# Nanobody mutations against a DUF3253 domain-containing protein

Target, a bacterial DUF3253 domain-containing protein: MRLMKQDNDEIEKEEDPVILYIMNAVERGASVHPRDIAIEIADDRAKENSPKDAWRKYLIAVKQQAKNLARQGRISILRRGVPIDPNKMKGLVKLSLPVEGAPTGRRENDDEEA

Starting nanobody (VHH), numbered sequentially: EVQLVESGGGLVQPGGSLRLSCAASRFTFRVKFMYWVRQAPGKGLEWVSEISGSSGTTKYPDSVKGRFTISRDNAKNTLYLQMNSLRPEDTAVYYCAAEVPVRRGGRLRYRLYRGQGTLVTVSS

Co-folded model of the target and the binder:
Amino acid sequence: MRLMKQDNDEIEKEEDPVILYIMNAVERGASVHPRDIAIEIADDRAKENSPKDAWRKYLIAVKQQAKNLARQGRISILRRGVPIDPNKMKGLVKLSLPVEGAPTGRRENDDEEA
Amino acid sequence: EVQLVESGGGLVQPGGSLRLSCAASRFTFRVKFMYWVRQAPGKGLEWVSEISGSSGTTKYPDSVKGRFTISRDNAKNTLYLQMNSLRPEDTAVYYCAAEVPVRRGGRLRYRLYRGQGTLVTVSS
């Protein structure tokens, strides 16, 4: 990441902005639905003519980045309150701050060594 | 309101060592990317180190790599910078910094929040 120079207090991160929305949402407390994050993104980008279901196009990106973040240990993916392997993410899930001992799916990179 | 308080600065001879501390409060410290930045007299801000929240991954520019070590204690909400092999060009005010989400132009963005800083002077 490259930090600001002397006269700029904003940071331009190389990360997908969707990650910022996910991280901000999980920091607000308990678990959050990916749909609620997609709605937040859609609301921020809305124009007068935006359809009410505009969030649907962001939901795929939110779910993809949630898997990446969980593999990095930056969040946990929960099914019925229980952390699950991000590589097995299916159905209704919620996102949370990292839970101690949650599966990440990244601890073994044997394919890269071979 | 994010709160960051730096300490540990002082006068040290070239080749010496110094450890800076930063007490953090009023945010979820353990998940935040944290930074040390510095400002030498008459210069702009310079990034010195970065540490991720959960993985503890660290990054350094070439100017300090191998000499400075960032670390954190998430149980104590404290960030550290160990500075070794100090040189006169390391003289600066050192700031602890955290990313803060802000809404600008209807979108979330990162803004860097920093404390008041602690002065490090490297001189014979």

All structures and effects on binding described here were predicted by computation, and none was measured.

## CDR2 and the target's Q72–R74 patch

Carrying S54→G in CDR2, the binder was predicted to bind better than the starting design. S54 had hydrogen-bonded to the backbone of target G73. Glycine only brushed that patch, but binder S55 gained a backbone-to-backbone hydrogen bond with target Q72, perhaps because the more flexible loop could settle differently. This design became the incumbent, the base for further mutations.

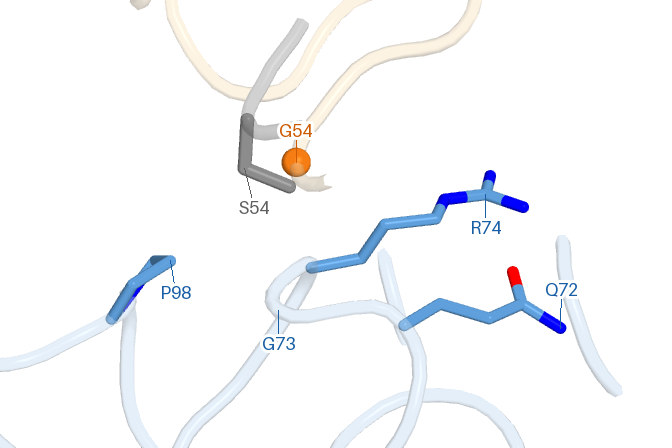
S54→G beside target Q72, G73, R74 and P98, with the old side chain gray, the new residue orange and target residues blue. Only one of the repeated predictions is pictured each time, with dashes for its possible hydrogen bonds; the text counts only contacts that most of the models share.

The CDR2 variant with G53→A and G54→D may well have bound less tightly than the incumbent, according to the prediction. Both glycines had made only glancing contact. A53 packed against target R74 and D54 formed a salt bridge with target R106, but binder S55 lost its bond to target Q72. The added side chains may have disfavored the backbone shape that bond needed, and both glycines were kept.

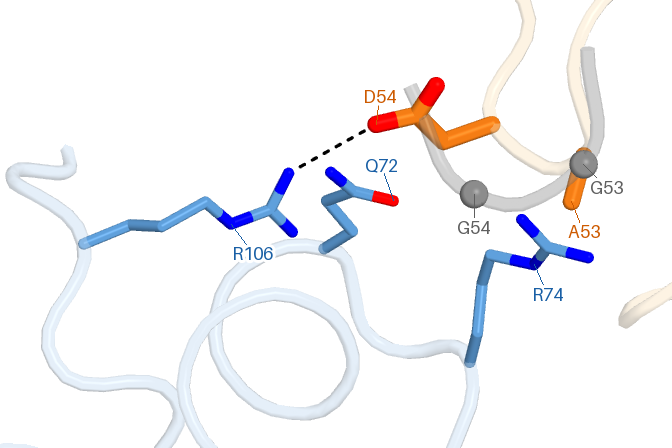
G53→A and G54→D near target Q72, R74 and R106, with the old binder overlaid on the new pose.

## CDR3 along the target's strand

Predicted affinity after Y110→L and Y113→R in CDR3 stood above the incumbent's. Y110 had rested on target I11, K13 and L20 and hydrogen-bonded to E15. Leucine lay against target K13, E15 and L20 and bonded backbone to backbone with K13. Binder L112 lost its backbone bond to target D9 while framework L45 met target I11, suggesting that the strand pairing had slid. Position 113 had no lasting contact before or after, but neither mutation was tested alone. Both were carried forward.

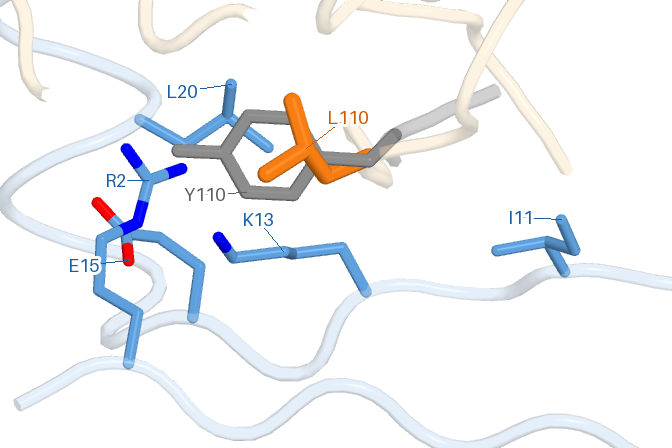
Y110→L with target R2, I11, K13, E15 and L20.

With L110→N, the binder was computed to bind worse than the incumbent. Asparagine hydrogen-bonded to target E15 and still touched L20, but gave up the packing against K13 and E15 and the backbone bond to K13. A short polar side chain probably covered too little of this surface, and leucine stayed.

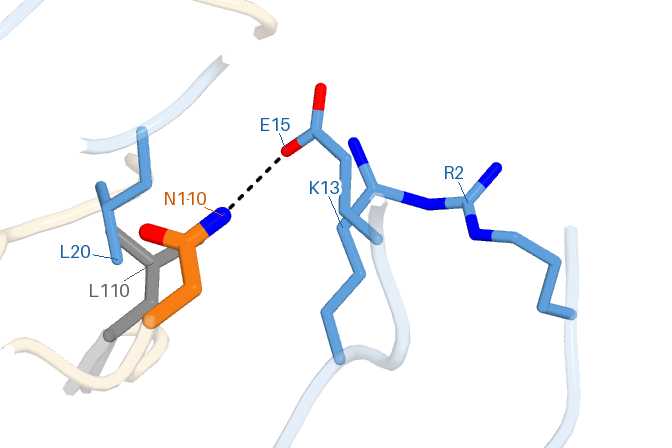
L110→N with target R2, K13, E15 and L20.

Taken alone, R111→H in CDR3 may well have tightened binding relative to the incumbent, as modelled. A salt bridge with target E10 became a hydrogen bond, and packing against target E12 persisted. Binder F33 and E99 lost their contacts with target R2. These changes did not explain the gain, but H111 joined the incumbent.

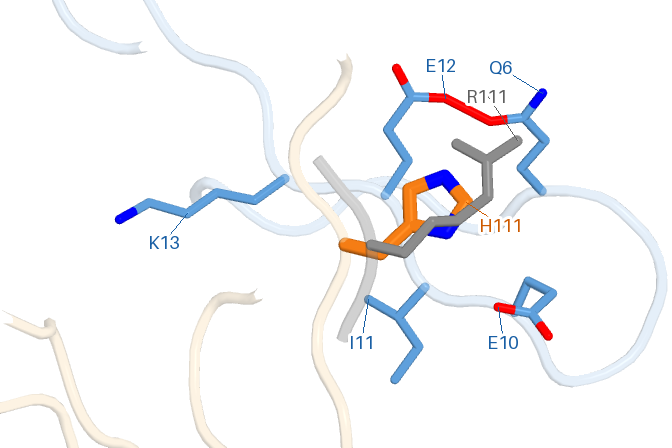
R111→H with target Q6, E10, I11, E12 and K13.

## Across the three CDRs

Computed affinity after V31→F in CDR1 fell below the incumbent's. Valine had nestled among target M23, E27, L97 and P98, whereas phenylalanine reached only the last two. Binder T28, R30 and S55 also lost their respective contacts with target L97, P98 and Q72. The ring was probably too bulky for the site, and V31 was retained.

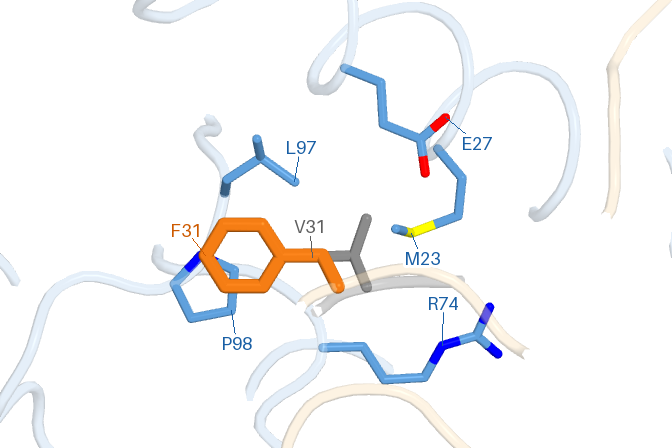
V31→F among target M23, E27, R74, L97 and P98.

Carrying S55→T in CDR2 and L108→V in CDR3, the binder was predicted to bind far worse than the incumbent. S55 had supplied the backbone bond to target Q72, while L108 had covered target L20, Y21 and N24 and bonded through its backbone to Y21. The variant could not be placed reliably, so its contacts were unknown. Both new residues branch close to the backbone and either could have disturbed its loop. Neither was kept.

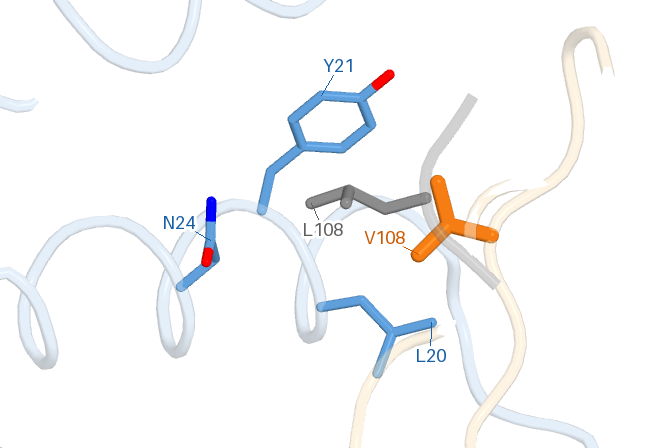
L108→V with target L20, Y21 and N24.

On its own, the P101→V variant in CDR3 may well have bound as tightly as the incumbent, by the prediction. Proline had grazed target L20 and N24, and valine grazed only N24. Little contact was apparently at stake, and proline remained.

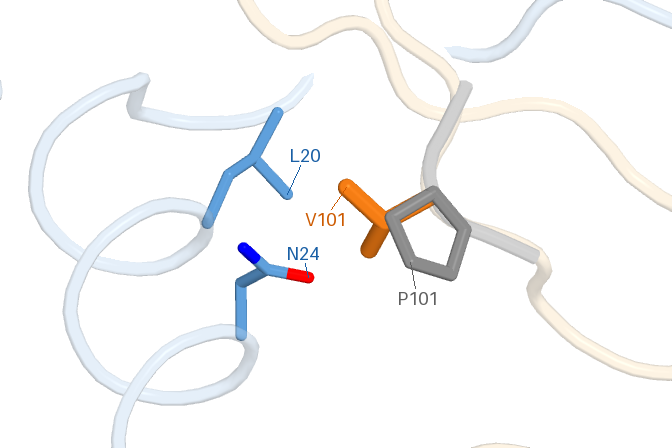
P101→V beside target L20 and N24.

Modelled affinity after R103→F in CDR3 stood far below the incumbent's. Arginine had formed salt bridges with target E40 and D44, and no trustworthy complex emerged with phenylalanine. An uncharged ring cannot pair with carboxylates in that way, which likely accounted for the loss. R103 stayed.

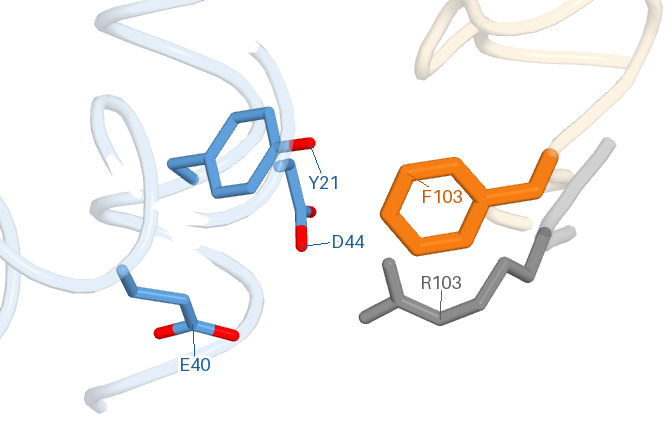
R103→F near target Y21, E40 and D44, with the variant overlaid on the earlier pose.

With V31→K and F33→W in CDR1, the binder was expected to bind far worse than the incumbent. V31 had occupied the largely nonpolar site around target M23, L97 and P98, and F33 had lain against target R74. The variant's placement was too uncertain to give contacts. A charge at 31, a larger ring at 33, or both may have fitted poorly, and the pair was dropped.

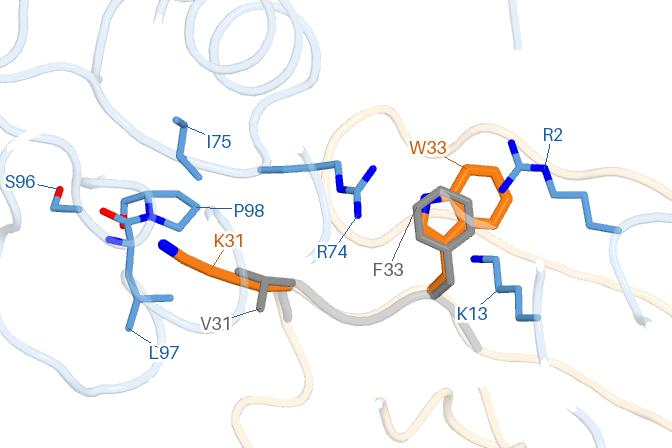
V31→K and F33→W overlaid on the earlier pose, near target R2, K13, R74, L97 and P98.

The CDR3 design with P101→E and R107→G may well have matched the incumbent in predicted affinity. E101 packed against target L20, which proline had only skimmed, but brought its negative charge near target E27. Glycine removed both R107's packing against target R45 and the closeness of their positive charges. Gains and losses may have cancelled, and the incumbent was unchanged.

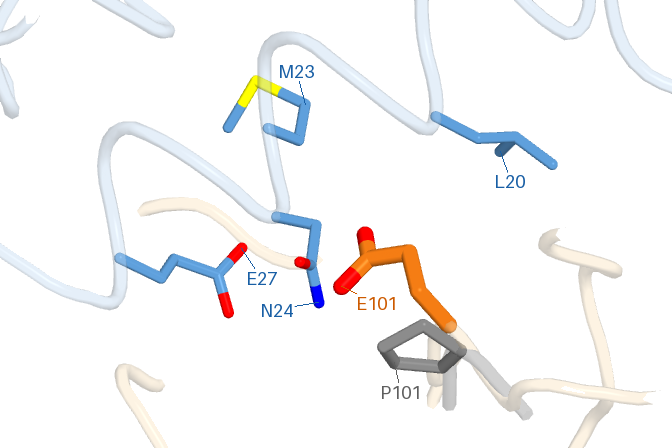
P101→E with target L20, M23, N24 and E27.

## Around the target's N-terminal segment and R74

Predicted affinity after E50→L in CDR2 lay far below the incumbent's. A salt bridge with target R2 gave way to packing against target M1, and the binder shifted position. Hydrogen bonds from binder Y35 to target K13 and from binder S55 to target Q72 disappeared. The charge pair may have helped orient the whole binder, and E50 was retained.

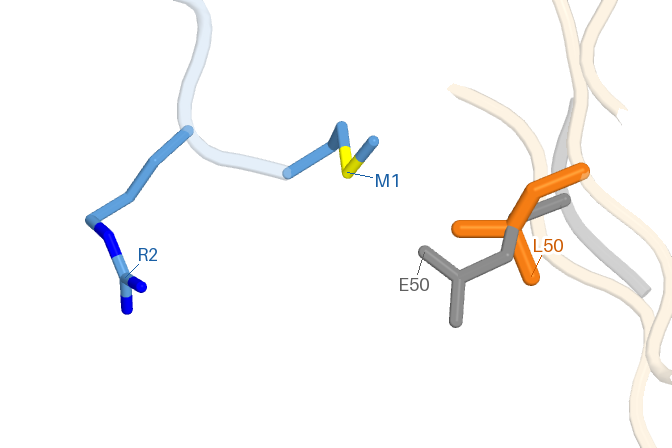
E50→L beside target M1 and R2.

Carrying L110→Q in CDR3, the binder was computed to bind like the incumbent. Glutamine preserved leucine's backbone bond to target K13 and its packing against K13, E15 and L20, adding a hydrogen bond to E15. Since glutamine is one methylene longer than asparagine, reach and fit seemed to matter more here than polarity. Leucine remained.

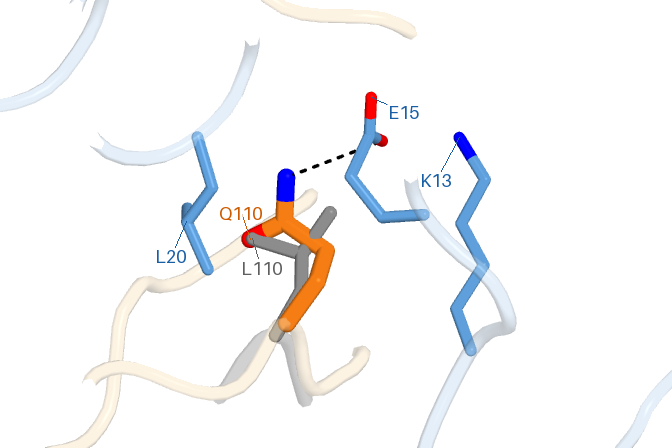
L110→Q with target K13, E15 and L20.

By itself, F33→D in CDR1 may well have weakened modelled binding relative to the incumbent. The ring had packed against target R74, whereas aspartate scarcely reached R74 or K13 and formed no salt bridge with either. Binder V31 gained a backbone bond to target R74 but lost contact with target E27. Aromatic surface apparently suited this arginine better than a short acid, so F33 stayed.

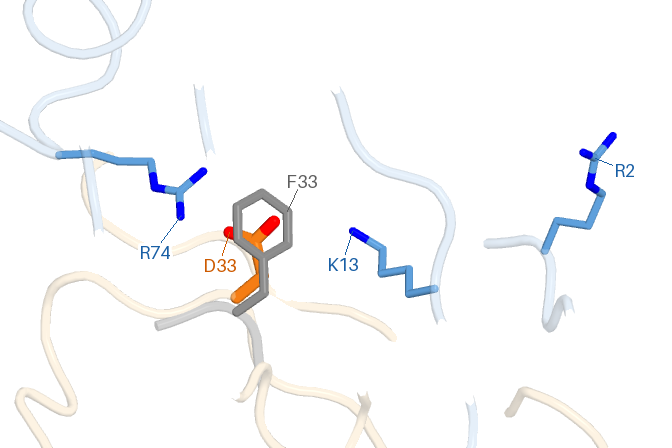
F33→D with target R2, K13 and R74.

Expected affinity after G54→R in CDR2 and L112→D in CDR3 stood far below the incumbent's. G54 had sat lightly against target Q72–R74, and L112 had both packed against target I11 and paired with its backbone. No dependable pose was obtained. Arginine may have crowded CDR2, or aspartate may have been a poor neighbor for the nonpolar isoleucine. Both mutations were discarded.

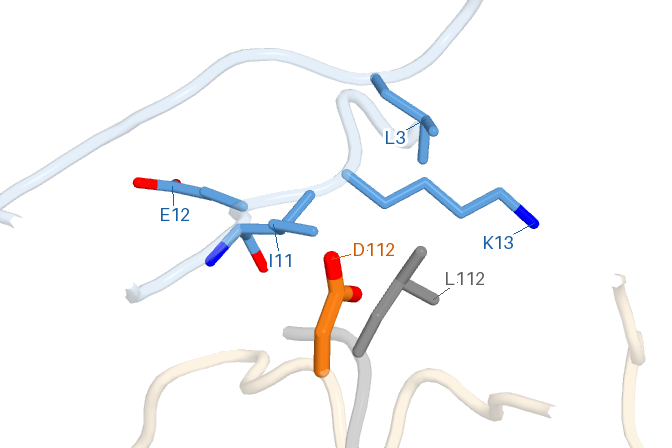
L112→D overlaid on the earlier pose, near target L3, I11, E12 and K13.

## CDR1, CDR3 and the target's helical face

With K32→R in CDR1 and P101→V in CDR3, the binder was predicted to bind better than the incumbent. Arginine kept lysine's salt bridge with target E27, and valine now packed against target N24, which proline had only brushed. Binder T28 gained contact with target E27 and framework R114 formed a salt bridge with target D9, although binder R103 lost its bridge to target E40. Since P101→V alone had been neutral, the gain probably came from K32→R or from the combination. Both were carried forward.

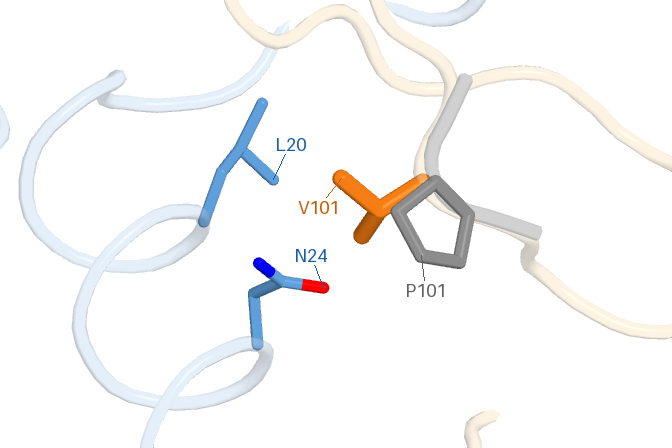
P101→V with target L20 and N24.

The CDR3 variant with R107→K and L108→W may well have bound less tightly than the incumbent, as computed. Lysine lost arginine's contact with target R45. Tryptophan still covered target Y21 and N24 and added a hydrogen bond to E40, but lacked leucine's packing against L20 and backbone bond to Y21. The large ring may have displaced the loop, though the two effects were not separated. Neither mutation was adopted.

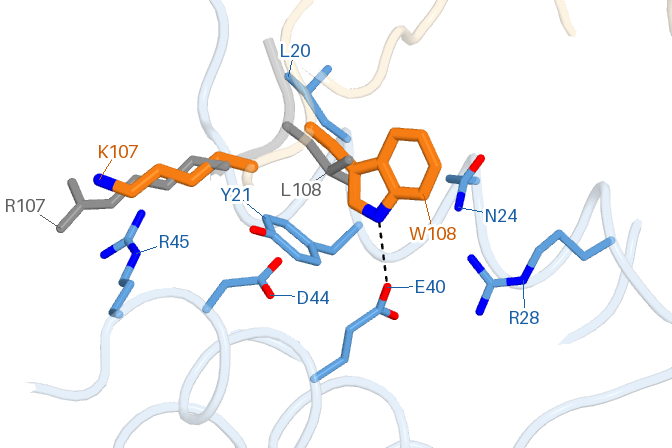
R107→K and L108→W among target L20, Y21, N24, E40, D44 and R45.

Predicted affinity after R30→V and Y35→W in CDR1 stood below the incumbent's. R30 had packed against target P98 and hydrogen-bonded to its backbone, while valine made no stable contact. W35 still touched target K13 but lost tyrosine's hydrogen bond to it and the contact with target M1. Either loss could have outweighed a new salt bridge from binder E99 to target R74. The pair was not kept.

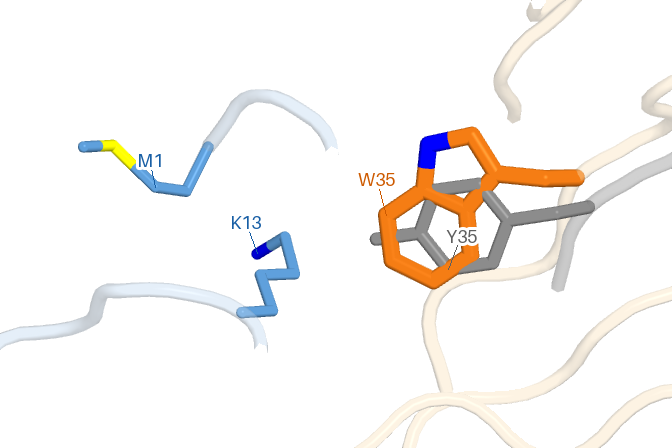
Y35→W beside target M1 and K13.

## The interface as a whole

The best design overall carried K32→R, S54→G, P101→V, Y110→L, R111→H and Y113→R. It was predicted to bind far better than the starting nanobody, with a confidently modelled interface.

Final sequence: EVQLVESGGGLVQPGGSLRLSCAASRFTFRVRFMYWVRQAPGKGLEWVSEISGGSGTTKYPDSVKGRFTISRDNAKNTLYLQMNSLRPEDTAVYYCAAEVVVRRGGRLRLHLRRGQGTLVTVSS

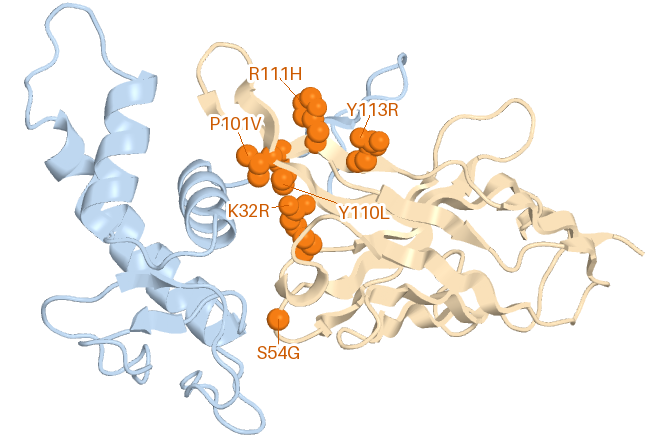
The final complex, with the target pale blue, the binder pale orange and the mutated side chains as orange spheres.

The predictions favored a CDR3 whose backbone paired with target I11 and K13 through binder positions 112 and 110, with leucine or glutamine at 110 and histidine at 111. Modest aliphatic side chains suited the nonpolar patches: binder V31 against target M23, L97 and P98, and binder L108 against target L20 and Y21. Binder F33 offered an aromatic face to target R74, R30 and Y35 combined packing with hydrogen bonds, and glycine at 54 appeared to let S55 pair with target Q72.

Charge matching was also favored, with an acid at binder 50, arginine at 103 facing target D44, and arginine at 32 (tested alongside V101) facing target E27. The changes to avoid, by these predictions, were nonpolar replacements at 50 or 103, a bulky ring at 31, and short polar residues at 33 or 110. A new salt bridge or side-chain hydrogen bond generally did not compensate for lost packing or backbone bonds.